# Substitutions in a nanobody against an SgcJ/EcaC family oxidoreductase

The starting design is a 121-residue nanobody modelled against an SgcJ/EcaC family oxidoreductase from Pseudomonadota, with all three CDR loops at the interface.

Target sequence: MSHDSDRVAAVARAWSAAATPWDADALAALYSTDALLFGGRAGHSVGVAEIGEYFRSYDGVIQSGSLDLFNQRIARIGETALLAQGFCTFAFVLAGGRDTRSVLRATWLLDWGDGRTLIRAHHFSPVPEAPPLGD

Starting nanobody: QVQLVESGGGLVQAGGSLRLSCAASGFTFSDLFFRWYRQAPGKEREWVAAIDDITGSTYYADSVKGRFTISRDNAKNTVYLQMNSLKPEDTAVYYCNVLELYSAFRANEYWGQGTQVTVSA

Folding the sequences together gives this model.
Amino acid sequence: MSHDSDRVAAVARAWSAAATPWDADALAALYSTDALLFGGRAGHSVGVAEIGEYFRSYDGVIQSGSLDLFNQRIARIGETALLAQGFCTFAFVLAGGRDTRSVLRATWLLDWGDGRTLIRAHHFSPVPEAPPLGD
Amino acid sequence: QVQLVESGGGLVQAGGSLRLSCAASGFTFSDLFFRWYRQAPGKEREWVAAIDDITGSTYYADSVKGRFTISRDNAKNTVYLQMNSLKPEDTAVYYCNVLELYSAFRANEYWGQGTQVTVSA
Repeated sequence: MSHDSDRVAAVARAWSAAATPWDADALAALYSTDALLFGGRAGHSVGVAEIGEYFRSYDGVIQSGSLDLFNQRIARIGETALLAQGFCTFAFVLAGGRDTRSVLRATWLLDWGDGRTLIRAHHFSPVPEAPPLGD
Repeated sequence: QVQLVESGGGLVQAGGSLRLSCAASGFTFSDLFFRWYRQAPGKEREWVAAIDDITGSTYYADSVKGRFTISRDNAKNTVYLQMNSLKPEDTAVYYCNVLELYSAFRANEYWGQGTQVTVSA
């Protein structure tokens, strides 16, 4: 396994650990101060404060969660960053004990220029069912 | 269109009780979490309570557990927050909130306008 692959796997484990139990502040701490997130809402979360609000918006809904990455392609960007793109599975236990599972397309930009590996950009979305031709 | 309208706020002495109501309608999807949030002056908004509309299960922040009860009346499209043993630190604007889940870690979120609760010493 390459150092780049180990780095991606470590961030995925940290994400799952922060979500078990759901801890919005711990999740936000995985993101850089100026990070960008397109997640499961129509809006764009810009900066770690808004990313924290995104995760806090699931308080009382998600008890725990996990993130598994698969079919990842990694492209190194200079000496201290990488882009990881592929698929992820989110598995959640909701309030009341209901289980959910979703397979999504996902992209991470990871950066460790300041020593610690942080998520600088994160995008996840459903796998499309049709070409984006519009109506 | 989704509408959330809170009512029932007011002034109450410490140790007293108050019941908040939220009339909630217009949702597209059936997987709903009804929630209450609150925001004290100069503080961040914080989650208080939730009810899973599929299972009826309820969930509370530690600061209100045992004192507050969330409930839902399907016939009237109304969500309630019964607040007992109120403390001055419960003083805040209380917001009704709905998270409407529809697919793949995706949701719509809706907010009411808020109702003021003031607890005097």

Numbering is sequential along each chain, without an antibody scheme. The binder's CDR1 and CDR2 cover target loops around V61 and R98, while CDR3 reaches target G40, R41 and an aromatic pocket including Y58, F90 and F92. All structures and outcomes here are computed predictions, untested by experiment.

## L101V

Q: Binder L101, in CDR3, grazes target V61 and L94. Is L101V an improvement over the starting design?

A: No, it is a large predicted step backward. The mutant has no reliable pose, so contacts cannot explain the loss. Beta-branched valine may distort the loop.

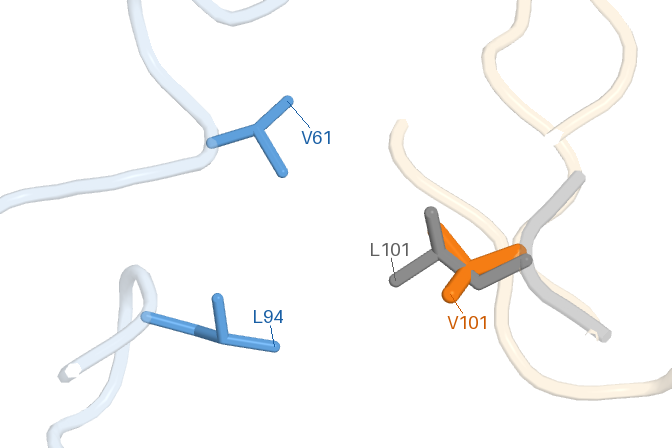
L101V beside target V61 and L94, with the old side chain gray, the new one orange and target residues blue. Each close-up shows one of several predicted models, with close polar atoms joined by dashes; the text goes by what most predictions agree on, which may be fewer bonds.

## I54E and S57K

Q: In CDR2, binder I54 rests against target R98, and binder S57 brushes target G96. Do I54E and S57K together impair binding?

A: Yes, predicted binding is impaired. E54 gains a salt bridge to R98 and K57 packs against G96, but binder A107 loses its packing with target R41. The exposed ion pair may be worth little, though neither substitution is tested alone.

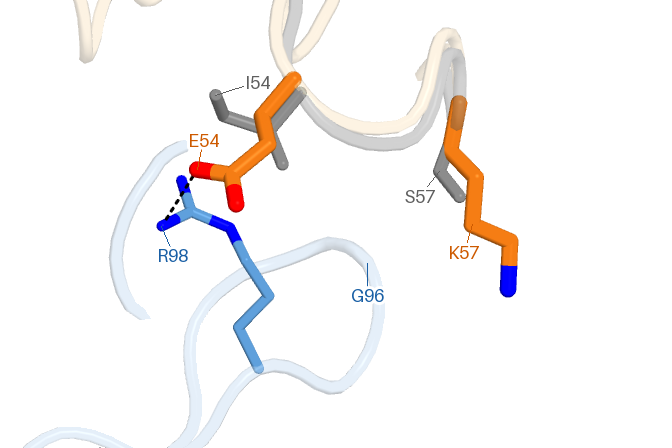
I54E and S57K with target G96 and R98.

## R106G

Q: Binder R106, in CDR3, lies against target G40 and P126. Would R106G be a step backward?

A: No, the prediction is more like standing still. Glycine only skims G40, suggesting that arginine offers little net benefit here. The starting design remains the working design.

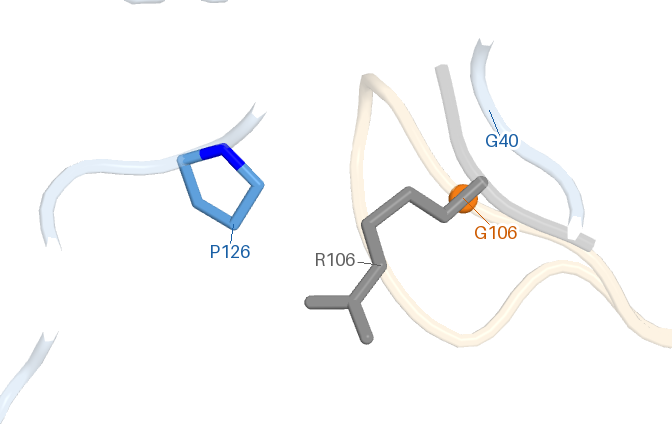
R106G with target G40 and P126.

## Y59R

Q: Binder Y59, in CDR2, contacts target G60 and A95. Is Y59R an improvement over the working design?

A: Yes, a predicted improvement, and it is carried forward. R59 keeps only the A95 contact, while binder F33 now reaches target R98 and binder A104 reaches target T100. The gain may come from a resettled interface.

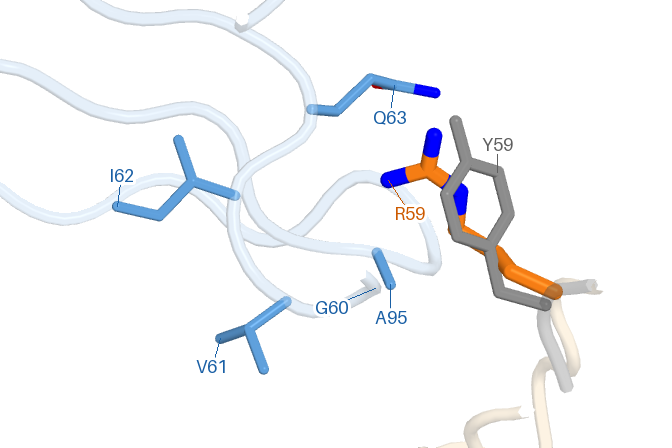
Y59R with target G60, V61, I62, Q63 and A95.

## N108I

Q: Binder N108, in CDR3, makes no lasting contact with the target. Does N108I impair binding?

A: Yes, modelled binding is severely impaired. Isoleucine makes no lasting contact either, and binder A104 loses target T100. Asparagine may help shape the loop.

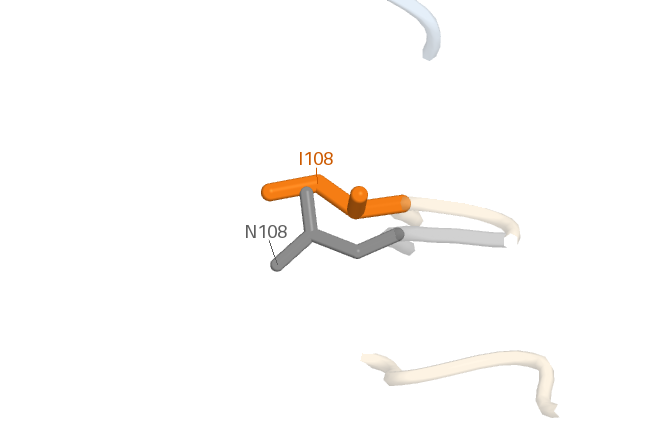
N108I, with no target residue near enough to draw.

## F33W and R106M

Q: Binder F33, in CDR1, touches target V61, L94 and R98, while binder R106 touches target G40 and P126. Would F33W with R106M be a step backward?

A: No, a predicted step forward, and both join Y59R in the working design. W33 covers target V61, L94 and A95. M106 keeps arginine's contacts and adds target L104 and F124, a hydrophobic surface that plausibly suits methionine. This mutant alone cannot divide the credit.

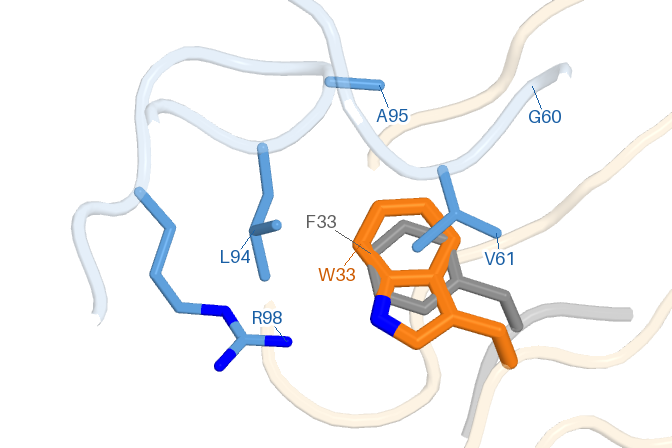
F33W with target G60, V61, L94, A95 and R98.

## L99N

Q: Binder L99, in CDR3, sits against target Y58 and V61. Is L99N an improvement?

A: No, computed binding is far worse. Asparagine trades that packing for a hydrogen bond to target R41, which also ends up near the like-charged binder R35. The new bond probably cannot repay the lost hydrophobic contact.

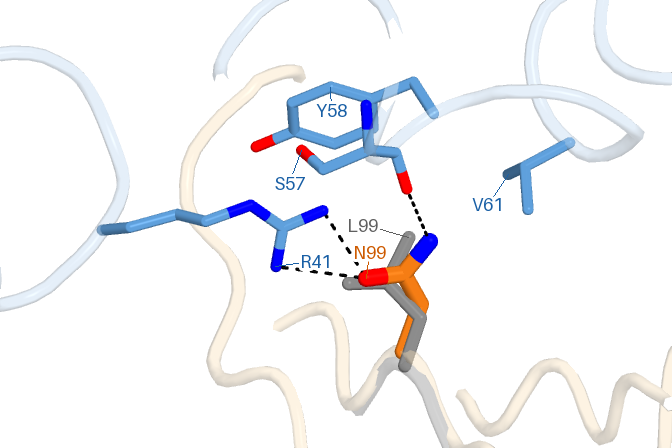
L99N with target R41, S57, Y58 and V61.

## A107L

Q: Binder A107, in CDR3, shares a backbone hydrogen bond with target G40 and leans on target R41. Does A107L impair binding?

A: Yes, binding is predicted to weaken. Leucine keeps both contacts and reaches target Y58, but binder L99 loses Y58, binder R35 loses target V61, and binder A104 loses a backbone hydrogen bond to target S102. The added bulk seems to displace its neighbors.

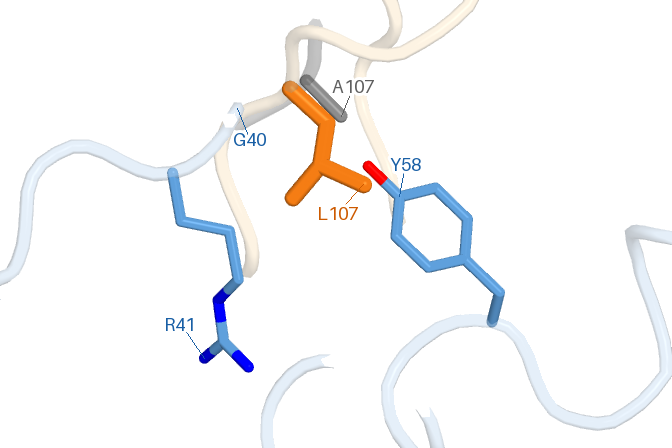
A107L with target G40, R41 and Y58.

## M106D

Q: Binder M106 nestles against target G40, L104, F124 and P126. Would M106D be a step backward?

A: Yes, predicted binding worsens sharply. Aspartate retains only G40 and P126, and binder A104 loses its hydrogen bond to target S102. A short, charged side chain probably suits this hydrophobic patch poorly.

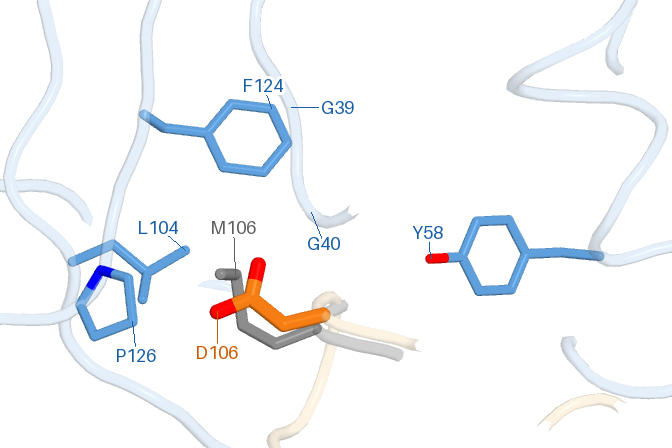
M106D with target G40, L104, F124 and P126.

## R35G

Q: Binder R35, in CDR1, hydrogen-bonds to the backbone of target S57 and D59 and touches target V61. Is R35G an improvement?

A: No, it is a major predicted setback. Glycine holds no lasting contact, and binder L99 loses V61. Binder Y37 picks up the target S57 backbone and binder E44 pairs with target R56, but these apparently cannot replace arginine's bonds.

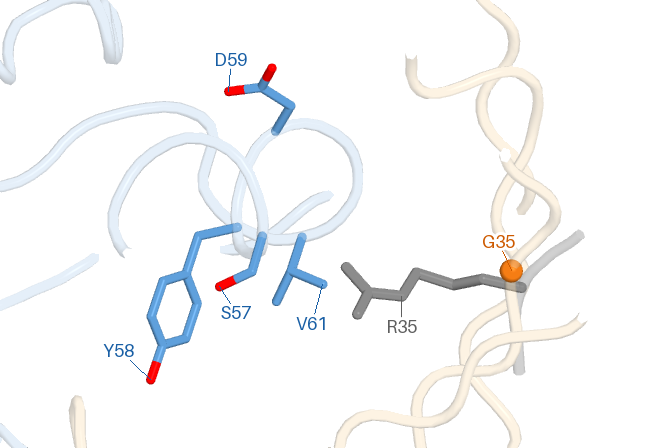
R35G with target S57, Y58, D59 and V61.

## W33F and F105G

Q: Binder W33 covers target V61, L94 and A95. Binder F105, in CDR3, fills the pocket of target W15, W22, Y54, F55, Y58, I62, F90, F92 and F124. Do W33F and F105G together impair binding?

A: No, predicted binding is left about intact, and the working design stays unchanged. F33 keeps tryptophan's partners, G105 merely grazes the pocket, and binder S103 gains a hydrogen bond to target S102. The contacts do not explain why losing so much packing is tolerated.

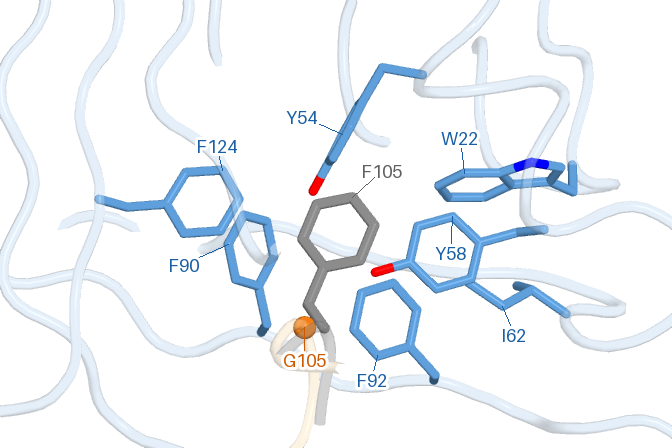
F105G with target W22, Y54, Y58, I62, F90, F92 and F124.

## F105Q and M106A

Q: Binder F105 occupies the aromatic pocket, and binder M106 spans target G40, L104, F124 and P126. Would F105Q with M106A be a step backward?

A: Yes, modelled binding worsens greatly. Q105 packs only against target L104, and A106 just brushes G40. Losing both hydrophobic contacts together is a likely cause, though their shares are unknown.

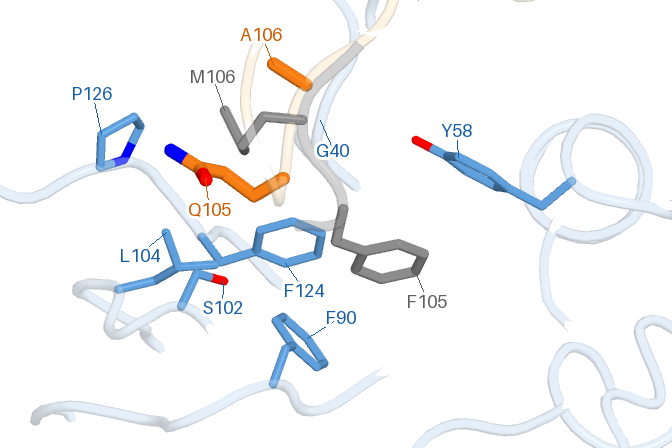
F105Q and M106A with target G40, Y58, F90, L104, F124 and P126.

## W33L and A104N

Q: Binder W33 lies over target V61, L94 and A95. Binder A104, in CDR3, fits against target F92, T100, R101 and S102. Is W33L with A104N an improvement?

A: No, it is a large predicted step backward, with no dependable pose to inspect. Asparagine might crowd the target strand, or leucine might cover too little surface; either substitution could be responsible.

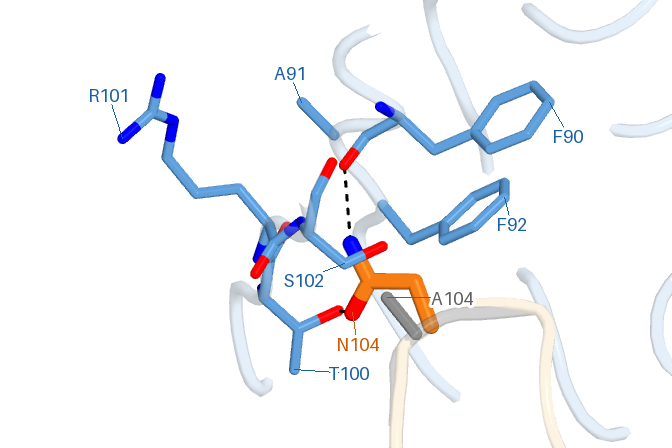
A104N with target F90, F92, T100, R101 and S102.

## R35H

Q: Binder R35 reaches the backbone of target S57 and D59 and rests on target V61. Does R35H impair binding?

A: Yes, computed binding is heavily impaired. Histidine only skims V61, and binder framework residue W47 loses target D59. Like glycine, it probably lacks the reach to donate arginine's hydrogen bonds.

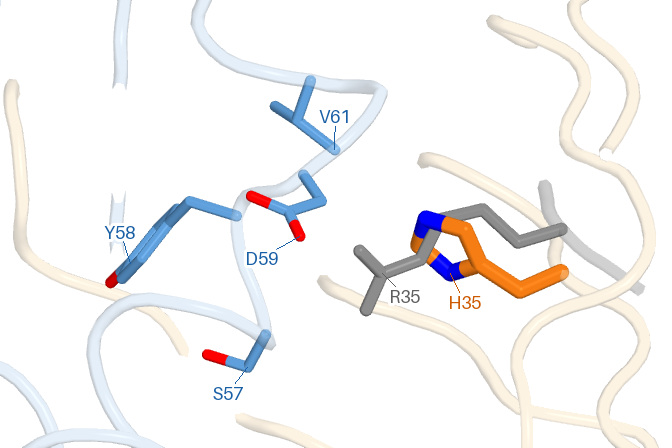
R35H with target S57, Y58, D59 and V61.

## M106R

Q: Binder M106 contacts target G40, L104, F124 and P126. Would M106R, restoring the starting residue, be a step backward?

A: Yes, predicted binding falls steeply. Arginine keeps only P126, binder A104 loses target F92, and binder F105 loses target W15 and F55. With binder W33 unchanged, this isolates methionine's advantage, which probably lies in nonpolar packing.

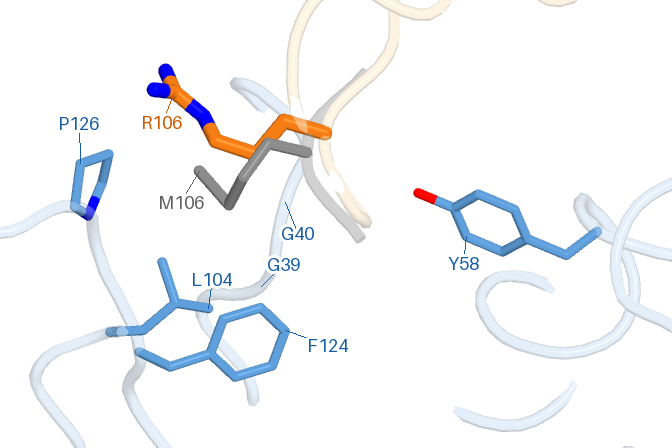
M106R with target G40, L104, F124 and P126.

## S57I and S103Q

Q: Binder S57, in CDR2, lightly touches target A95 and G96, and binder S103, in CDR3, grazes target S102. Is S57I with S103Q an improvement?

A: No, it is predicted to be on par and is not kept. I57 settles against G96 and Q103 against target P126, but binder A104 loses its hydrogen bond to S102. The gains and loss may cancel.

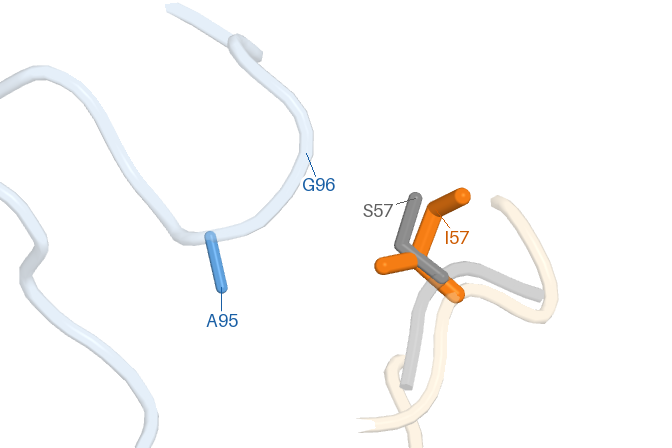
S57I with target A95 and G96.

## The final design and what the target wants

The best design carries F33W, Y59R and R106M. Its interface is confidently modelled, and its predicted binding is far better than the starting design's.

Final nanobody: QVQLVESGGGLVQAGGSLRLSCAASGFTFSDLWFRWYRQAPGKEREWVAAIDDITGSTRYADSVKGRFTISRDNAKNTVYLQMNSLKPEDTAVYYCNVLELYSAFMANEYWGQGTQVTVSA

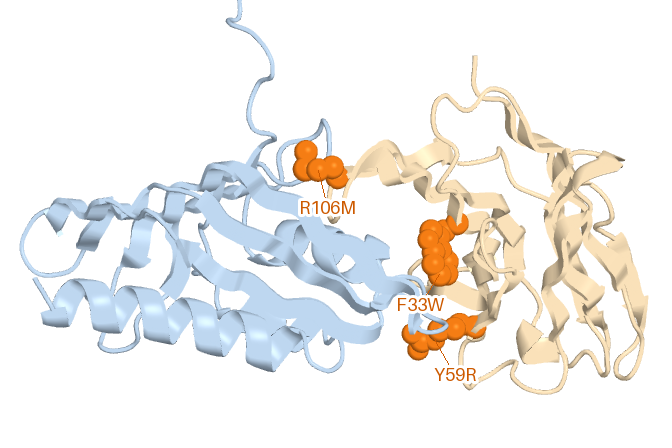
The final complex, with the target pale blue, the binder pale orange and the side chains changed by F33W, Y59R and R106M as orange spheres.

The predictions favor methionine at binder position 106, against target L104 and F124, and leucine at 99, against target Y58 and V61. They also favor arginine at 35, reaching the target backbone at S57 and D59, and arginine over tyrosine at 59. An aromatic residue at binder position 33 suits target V61 and L94, although tryptophan's advantage is never isolated. Binder F105 fills the aromatic pocket, but glycine is tolerated there alongside W33F, so its necessity is uncertain.

The predictions disfavor charge at binder position 106, shorter side chains at 35, a polar replacement at 99 and added bulk at 107. They support keeping binder L101 and N108 despite their scant contact with the target and, more tentatively, keeping the small alanine at 104.